# Mutations in a minibinder modelled against the NUDIX enzyme YjhB

A leucine on one helix marks the binding site on ADP-ribose pyrophosphatase YjhB, a NUDIX-family protein from Kitasatospora. An isoleucine and a loop valine extend this nonpolar patch, and charged side chains surround it. All structures and outcomes here are computed, and no affinity has been measured.

Target sequence: MHPNPLMPNPPARRVGGVVIAFNEAGDVLMVDPNYKDGWILPGGSAEKDEAPNEAAARHLLIETGLVLDLWELVAVDYAPVGEYPEGLNFVFNGGILKARQVDRIKTGEHLNGHRFVPMTELHEYAQPYQRQRIGQAWEARRDGKGLPLLIKGEPVG

Starting binder, 77 residues: SLVEAIARAYGFDDKERKKAAMIMKILPRLEEELPEALRKAANDPSPENREEVDMAAGAIEMVERALALHLEDVAEQ

Predicted starting complex, target first:
Amino acid sequence: MHPNPLMPNPPARRVGGVVIAFNEAGDVLMVDPNYKDGWILPGGSAEKDEAPNEAAARHLLIETGLVLDLWELVAVDYAPVGEYPEGLNFVFNGGILKARQVDRIKTGEHLNGHRFVPMTELHEYAQPYQRQRIGQAWEARRDGKGLPLLIKGEPVG
Amino acid sequence: SLVEAIARAYGFDDKERKKAAMIMKILPRLEEELPEALRKAANDPSPENREEVDMAAGAIEMVERALALHLEDVAEQ
């Protein structure tokens, strides 16, 4: 609790970590959860005392079996309340996966599958905010434009 | 530490040690979930509680698999 007399109970925010990873063809790794419409990036909510990169790594391992060093933040995406609580999703670069890593991917419990989706086909698999999150993070990094802040995938600038 | 003991037994370099540490860092968060899920399902074997057991057990299995594959990779070098 923060004892500020003007805002004694500031609103809480969910924190999540998600991962953009590619195969050698440049297709992005996505998962199909049984609890959401459409394909999403692997990742999920942080728990108590868990940093966003730690949450991303934990969910990635549970969902795909992949163990990646998630040190590079490539976007922050603010999500207003909707089907999920209001929160911030920290988007990490998972890099380019080697064939051996791809061959070893195992779909985690409560996921219908995993898939590498070409960037040009994201609209066929992902909701608009997921597609924009991926595209905006990738383009900003590729073009050296700094770290984008997004609102449900839309750049603030 | 356990990561250090495993690294000595297998002769890990720094990269191999870092990967093992990342895998083992996740395990403590999972270790409390499975016994709690099992207690809930034992008291109330609803589909929701059984599903929670499957999720907790599945997560631990993924960690164990990741470690086993890592050790296999080190041994093949």
């Amino acid at each position: 609790m923060h004892p500020n007399p003007l805002m004694p109970n500031p609103p809480a925010r969910r924190v999540g970590g998600v991962v953009i990873a590619f195969n050698e063809a440049g297709d992005v790794l996505m998962v199909d959860p049984n609890y959401k419409d459409g394909w999403i990036l692997p990742g999920g909510s942080a728990e108590k005392d868990e940093a966003p990169n730690e949450a991303a790594a934990r969910h990635l391992l549970i969902e795909t079996g992949l163990v990646l060093d998630l040190w590079e933040l490539v976007a922050v995406d603010y999500a207003p309340v909707g089907e999920y609580p209001e929160g911030l999703n920290f988007v990490f670069n998972g890099g380019i996966l080697k064939a051996r890593q791809v061959d070893r991917i195992k779909t985690g419990e409560h996921l219908n599958g995993h898939r590498f989706v070409p960037m040009t086909e994201l609209h066929e698999y992902a909701q608009p905010y997921q597609r924009q999150r991926i595209g905006q993070a990738w383009e900003a990094r590729r073009d050296g434009k700094g770290l984008p802040l997004l609102i449900k995938g839309e750049p603030v600038g | 530490s356990l990561v250090e003991a495993i690294a000595r037994a297998y002769g890990f370099d720094d990269k191999e040690r870092k990967k093992a540490a990342m895998i083992m860092k996740i395990l403590p968060r999972l270790e409390e979930e499975l016994p709690e899920a099992l207690r809930k399902a034992a008291n109330d074997p609803s589909p929701e509680n059984r599903e929670e057991v499957d999720m907790a057990a599945g997560a631990i299995e993924m960690v164990e698999r990741a470690l086993a594959l890592h050790l296999e990779d080190v041994a093949e070098q």

The binder lays helices 2 and 3 over target L61, I62 and V67. Helix 2 also reaches the target's acidic E50, E54 and D69, while helix 3 runs toward its basic R100, R104 and K106. In each round, a script mutates the best binder so far, called the reference. Mutated positions always belong to the binder.

## Round 1: K18M+L69E+D73E

Binder K18 forms a salt bridge with target D69, L69 rests against target R104, and D73 pairs with target R100 and R104. The predicted verdict on K18M+L69E+D73E is greatly reduced binding. The variant cannot be placed reliably on the target. Methionine cannot replace lysine's charge, but any of the mutations could be responsible. The starting design remains the reference.

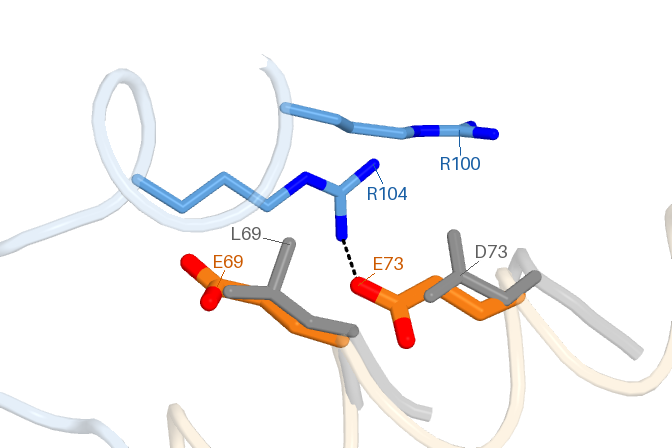
D73E and L69E beside target R100 and R104, with old side chains in gray, new ones in orange and target residues in blue. Dashes in these pictures mark polar contacts in a single prediction; some don't hold up in repeat predictions, and the text doesn't count them.

## Round 2: A66P

Binder A66, in helix 3, only grazes target L61, G65 and V67. On this prediction, A66P would make binding weaker, and it is dropped. Proline packs against target L61 and V67, and salt bridges appear elsewhere, but binder I26 leaves target L61 and binder R29 loses contacts with target D49 and E50. Proline lacks the amide hydrogen needed within a helix, so it may distort the fit.

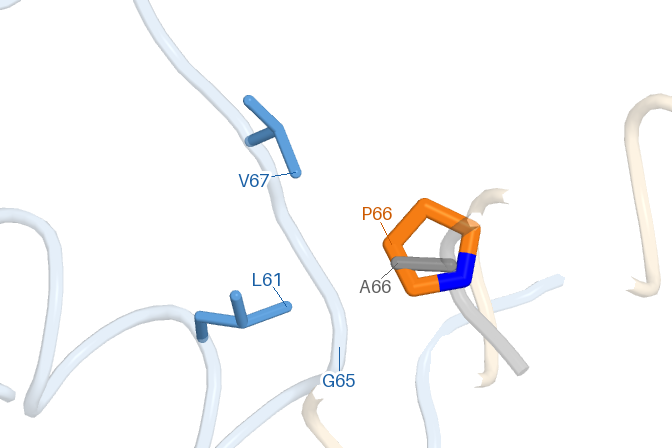
A66P with target L61, G65 and V67.

## Round 3: D54E+M62L+L69M

Binder D54 sits near the like-charged target E109, M62 lies against target I62, T64, G65 and K106, and L69 touches target R104. In the model, D54E+M62L+L69M greatly weakens binding to the target. No dependable complex emerges, and the reference stands. All are conservative substitutions, which suggests that shape matters here, although none is isolated.

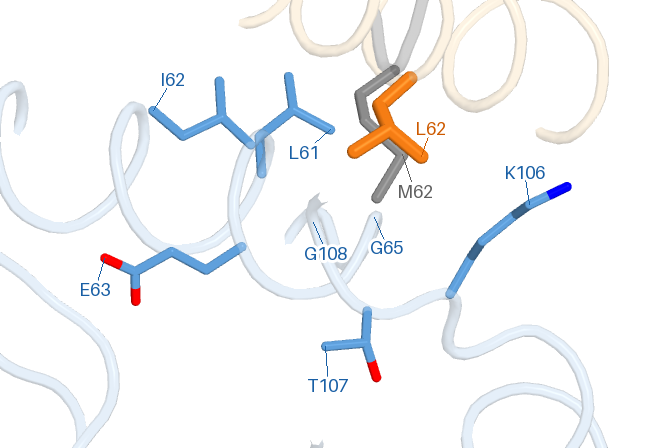
M62L among target residues including L61, I62, G65 and K106.

## Round 4: E61R

Binder E61, in helix 3, has no lasting target contact. Versus the reference, the E61R variant is predicted to be about an equally good binder, and it is not adopted. Arginine forms a salt bridge with target E109, while binder K15 comes near the like-charged target K98. The effects may cancel, or the new pair may simply be worth little in water.

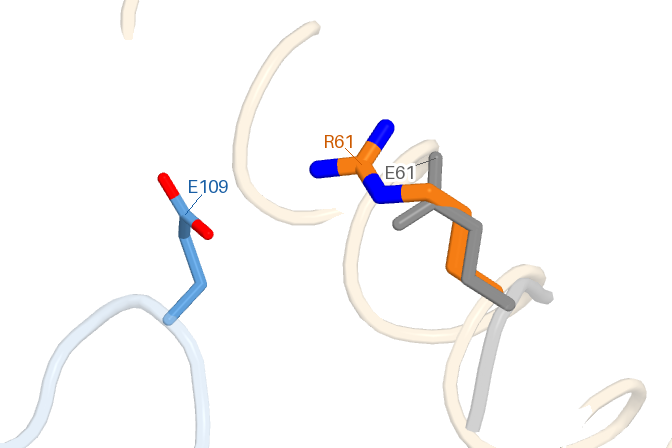
E61R with target E109.

## Round 5: K25Y+R65E+E72Y

Binder K25 pairs with target E54, and E72 with target R104. Binder R65 hydrogen-bonds to the backbone of target R104 and lies along target K106 despite their shared charge. The computed verdict on K25Y+R65E+E72Y is sharply reduced binding. With no trustworthy placement, the variant is discarded. Tyrosine cannot sustain either salt bridge, and glutamate cannot donate arginine's hydrogen bond, so several causes are plausible.

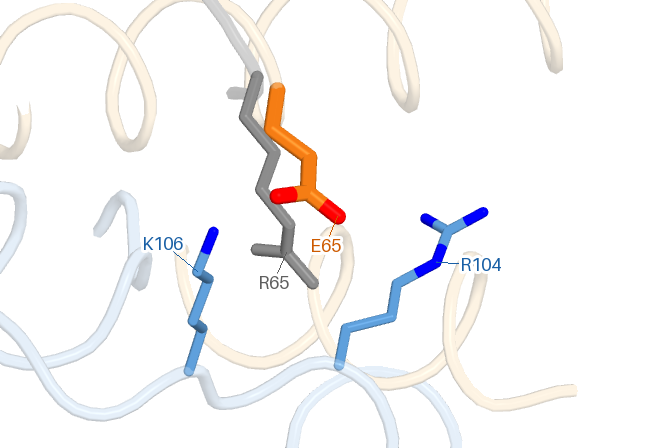
R65E near target R104 and K106, with the variant laid onto the earlier design's pose.

## Round 6: M62Y+R65Q+E76K

Binder M62 covers the target surface from I62 to K106, R65 holds the backbone of target R104, and E76 pairs with target R100. On this prediction, M62Y+R65Q+E76K would make binding much weaker. The binding mode is uncertain, and the reference is retained. Tyrosine's bulk, glutamine's shorter reach and a lysine facing target R100 could each contribute.

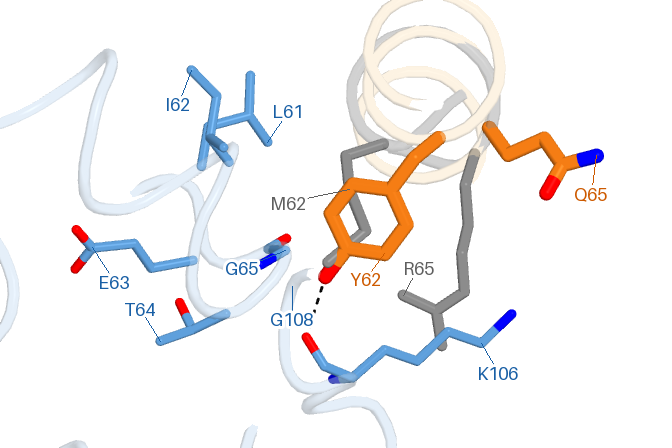
M62Y and R65Q near target residues including I62, T64, G65 and K106.

## Round 7: D73K

Binder D73, late in helix 3, forms salt bridges with target R100 and R104. This single mutation is predicted to weaken binding severely and is not kept. The model no longer settles on a bound arrangement. Lysine puts positive charge where an acid engaged the arginines, probably turning attraction into repulsion.

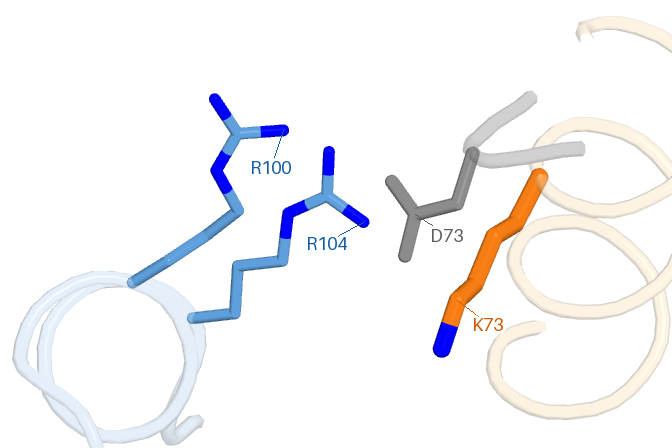
D73K with target R100 and R104.

## Round 8: M62D

Binder M62 packs against target I62, T64, G65 and K106. Versus the reference, the M62D variant is probably a far weaker binder, and it is set aside. Aspartate pairs with target K106, but sits near the acidic target E109 and gives up the rest of methionine's packing. Contacts also shift along helix 2. A salt bridge seems a poor substitute for a long, flexible nonpolar side chain here.

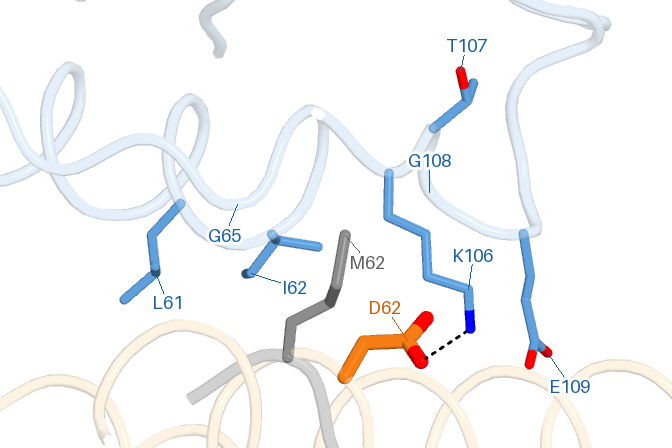
M62D among target residues including I62, G65, K106 and E109.

## Round 9: K18R+A59L+E76I

Binder K18 pairs with target D69, A59 touches target I62, and E76 pairs with target R100. The modelled verdict on K18R+A59L+E76I is much reduced binding, so the reference holds. Arginine and leucine preserve the old contacts, but isoleucine scarcely reaches target R100, and binder E51 leaves target H110. The lost salt bridge or crowding by leucine may be the cost.

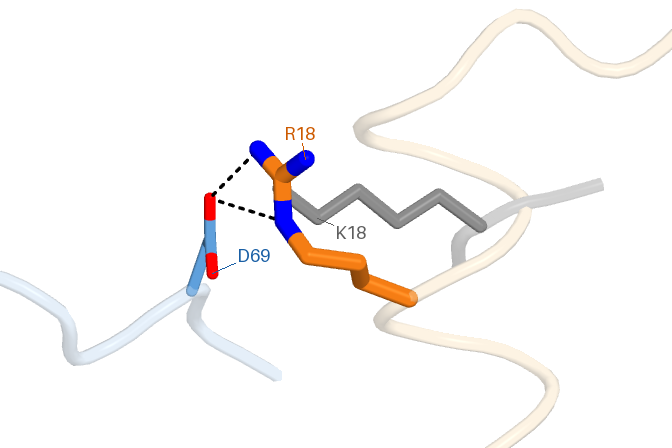
K18R with target D69.

## Round 10: K19Q+M62K+E72L

Binder K19 lies against target V67, M62 packs around target I62, and E72 pairs with target R104. On this prediction, K19Q+M62K+E72L would make binding far weaker, and none is retained. Glutamine keeps the valine contact and hydrogen-bonds to the backbone of target L68, while lysine does so to target T107. These gains apparently do not offset losses that include methionine's packing and the salt bridge at binder position 72.

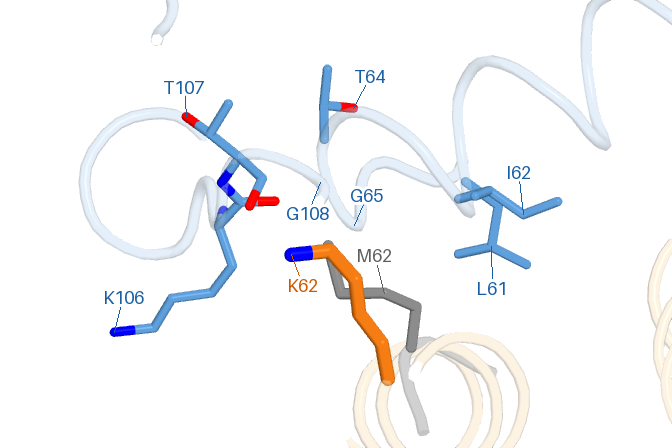
M62K among target residues including I62, T64, K106 and T107.

## Round 11: K19S+I26L+R65E

Binder K19 touches target V67, I26 packs against target R58 and L61, and R65 bonds to the backbone of target R104. Together, these mutations are computed to weaken binding greatly. No reliable complex forms, and the reference is unchanged. R65E also appears in the unplaced variant of round 5, which casts suspicion on it without isolating it.

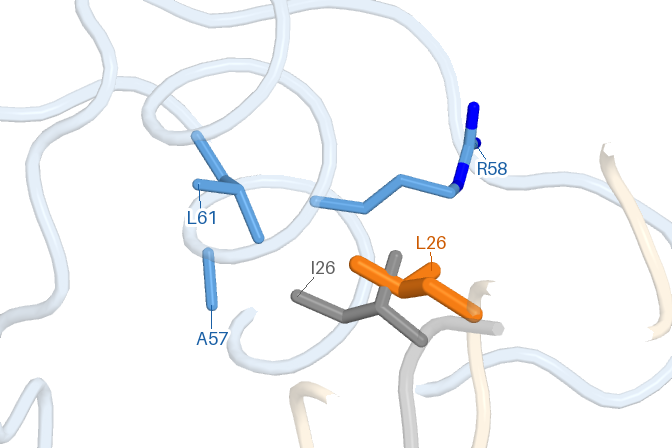
I26L with target A57, R58 and L61.

## Round 12: M22K+A66P+L69Q

Binder M22 spans target V67, L68 and D69, A66 lightly brushes the target around L61, and L69 rests on target R104. Versus the reference, the M22K+A66P+L69Q variant is expected to be much the weaker binder. Its position on the target is unresolved, and it is dropped. Proline alone carries a smaller predicted penalty, so making the other positions polar probably adds to the damage.

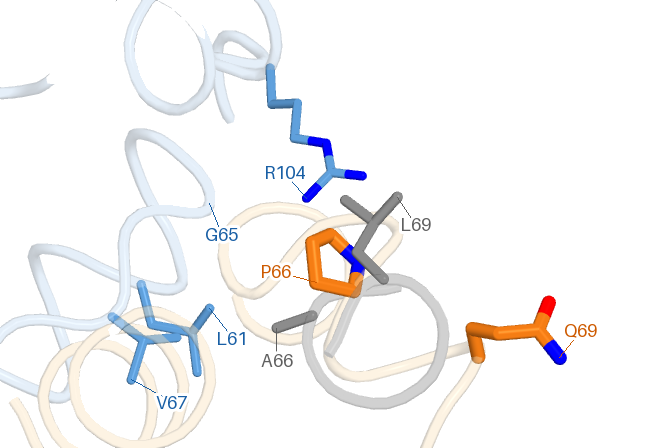
A66P and L69Q near target L61, G65, V67 and R104, with the variant laid onto the earlier design's pose.

## Round 13: I23L+D54S+M55L

Binder I23 packs against target V67, D54 lies near target E109, and M55 touches target H110. The predicted verdict on I23L+D54S+M55L is reduced binding, leaving the reference in place. Both leucines keep their partners, and serine removes a like-charge pairing. However, binder K18 loses target D69, and binder M22 trades target V67 for A57. A shift in how helix 2 sits may explain the decline.

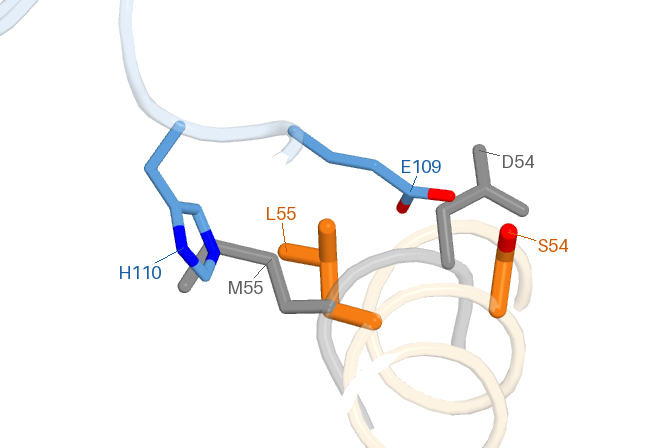
M55L and D54S with target E109 and H110.

## Round 14: L30V+E33N+E61R

In helix 2, binder L30 hardly reaches target I62, and E33 sits near the like-charged target E47. Binder E61 has no persistent partner. In the model, L30V+E33N+E61R strengthens binding to the target, and the variant becomes the reference.

Valine packs against target R58 and I62, asparagine removes the repulsion with target E47, and arginine pairs with target E109. Binder R29 gains a salt bridge with target E47 and binder A66 packs against target L61, although binder E51 loses its hydrogen bond to target H110. Since E61R alone makes little predicted difference, the benefit probably involves the helix 2 mutations, whose shares cannot be separated.

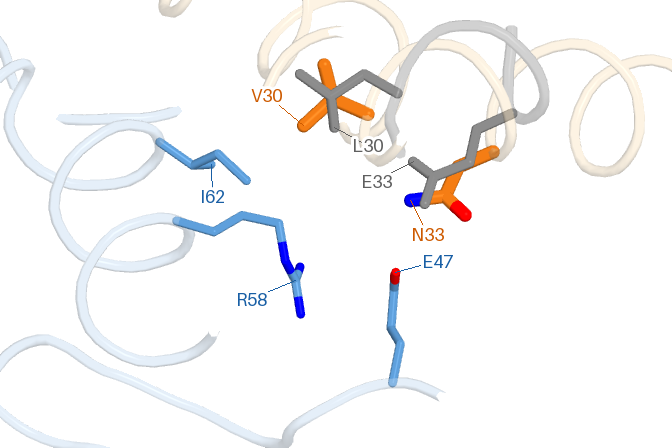
L30V and E33N with target E47, R58 and I62.

## Round 15: K25L

Binder K25, in helix 2, forms a salt bridge with target E54. Versus the new reference, the K25L variant is probably the weaker binder, and lysine stays. Leucine finds no stable contact, and the rest of the interface is unchanged, so the lost charge pair is the likely cause.

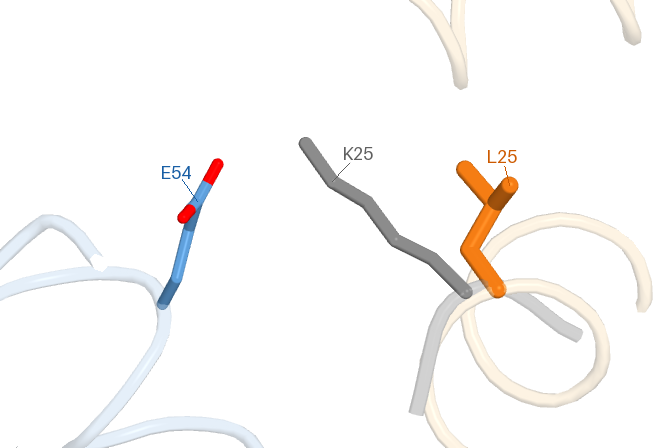
K25L with target E54.

## Round 16: I26W+D54T+M62E

Binder I26 packs against target R58 and L61, D54 lies near target E109, and M62 contacts target I62, T64 and K106. The computed verdict on I26W+D54T+M62E is greatly reduced binding, and the variant is discarded. Tryptophan extends to target A57 and V67, but binder V30 loses target R58, and threonine makes only glancing contacts. Glutamate trades packing for a salt bridge with target K106, echoing M62D and perhaps incurring the same cost.

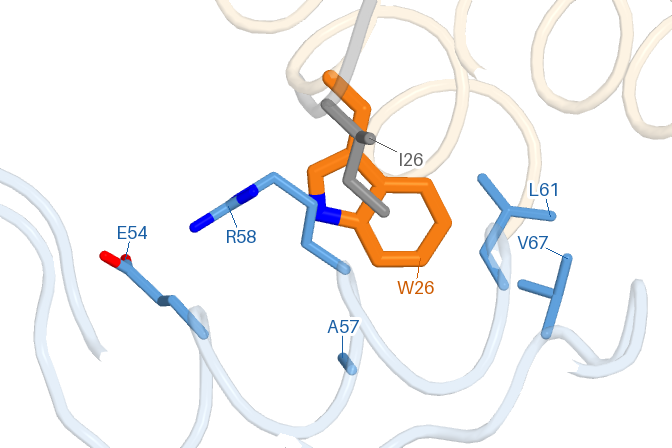
I26W with target E54, A57, R58, L61 and V67.

## Round 17: R29S+D54N+D73E

Binder R29 pairs with target E47 and E50 and hydrogen-bonds to the backbone of target K48 and D49. Binder D54 neighbours target E109, and D73 engages target R100 and R104. On this prediction, R29S+D54N+D73E would make binding far weaker. No credible placement remains, and the reference stands. Serine is too short to reproduce arginine's network, though D73E, also present in round 1, may contribute.

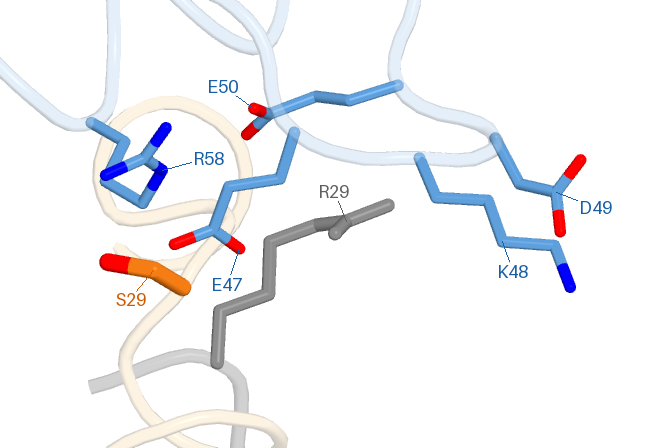
R29S near target E47, K48, D49, E50 and R58, with the variant laid onto the earlier design's pose.

## Round 18: K19L+V63L+D73K

Binder K19 touches target V67, V63 touches target L61, and D73 pairs with target R100 and R104. This combination is predicted to weaken binding greatly and is not kept. Both leucines maintain the packing, with binder L19 also reaching target L68, but the new lysine has no steady partner. Round 7 suggests that D73K could account for the result by itself.

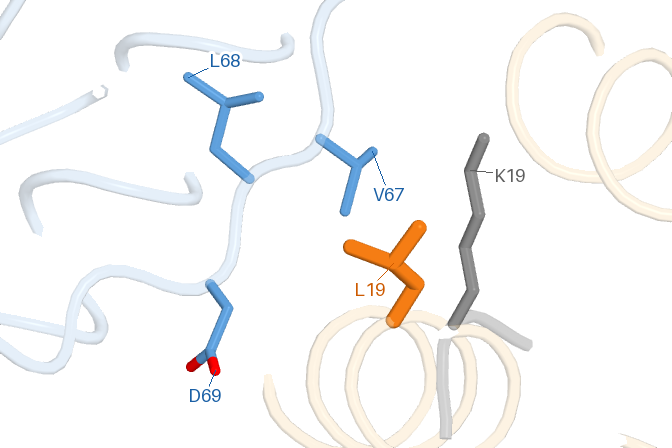
K19L with target V67, L68 and D69.

## Round 19: P28E

Binder P28 lies within helix 2 and makes no sustained target contact. Versus the reference, the P28E variant is probably the stronger binder, and it is carried forward. Glutamate has no steady partner either, so direct contact does not explain the gain. Binder R29 now packs against target E47 and binder N33 hydrogen-bonds to it, while binder M22 loses target V67 and L68. Removing proline may let the helix form more regularly beside R29.

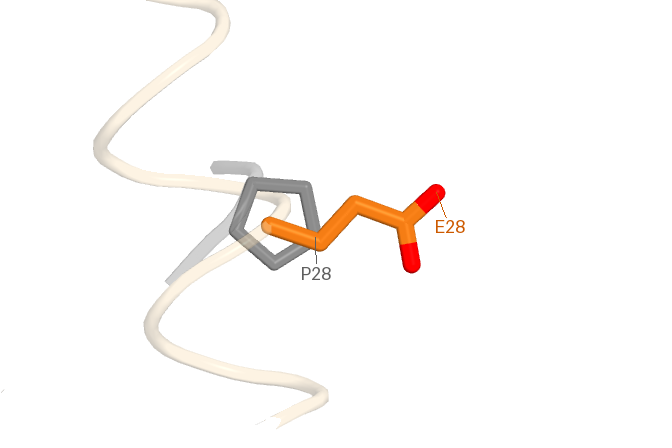
P28E, with no target residue close enough to be drawn.

## The final design

The best design is the round 19 variant, which carries P28E+L30V+E33N+E61R. Its interface is modelled with confidence, and it is predicted to bind far better than the starting design.

Final binder: SLVEAIARAYGFDDKERKKAAMIMKILERVEENLPEALRKAANDPSPENREEVDMAAGAIRMVERALALHLEDVAEQ

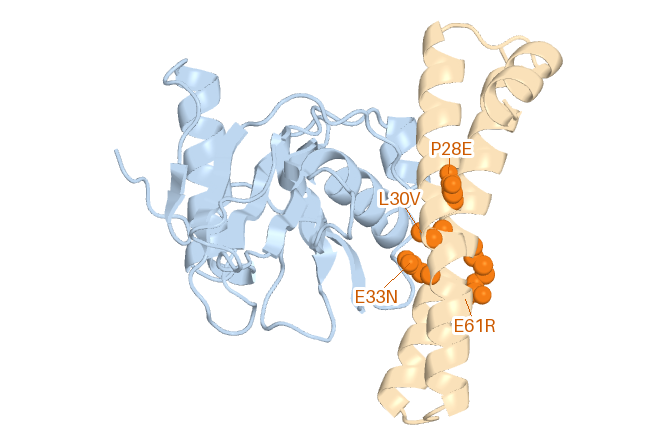
The final complex, with the target in pale blue, the binder in pale orange and side chains that differ from the start as orange spheres.

## What the target wants

The predictions favor nonpolar cover over target L61, I62 and V67, supplied by binder I23, I26, A59, M62, V63 and A66, with V30 against target R58. Methionine appears to suit binder position 62. Every variant replacing it fares far worse, although only aspartate is tested alone.

Around this patch, the models favor complementary charge. Single mutations support an acid at binder position 73, facing target R100 and R104, and lysine at position 25, facing target E54. The modelled contacts and combined mutations give less direct support to binder R29 at the acidic target loop from E47 to E50, R65 at the backbone of target R104, K18 at target D69 and E76 at target R100. A neutral polar residue at binder position 33 appears compatible with target E47.

The predictions argue against proline at binder helix positions 28 and 66, positive charge at position 73, and exchanging the packing at position 62 for a salt bridge. An added contact does not by itself improve predicted binding, while a residue that never steadily touches the target can.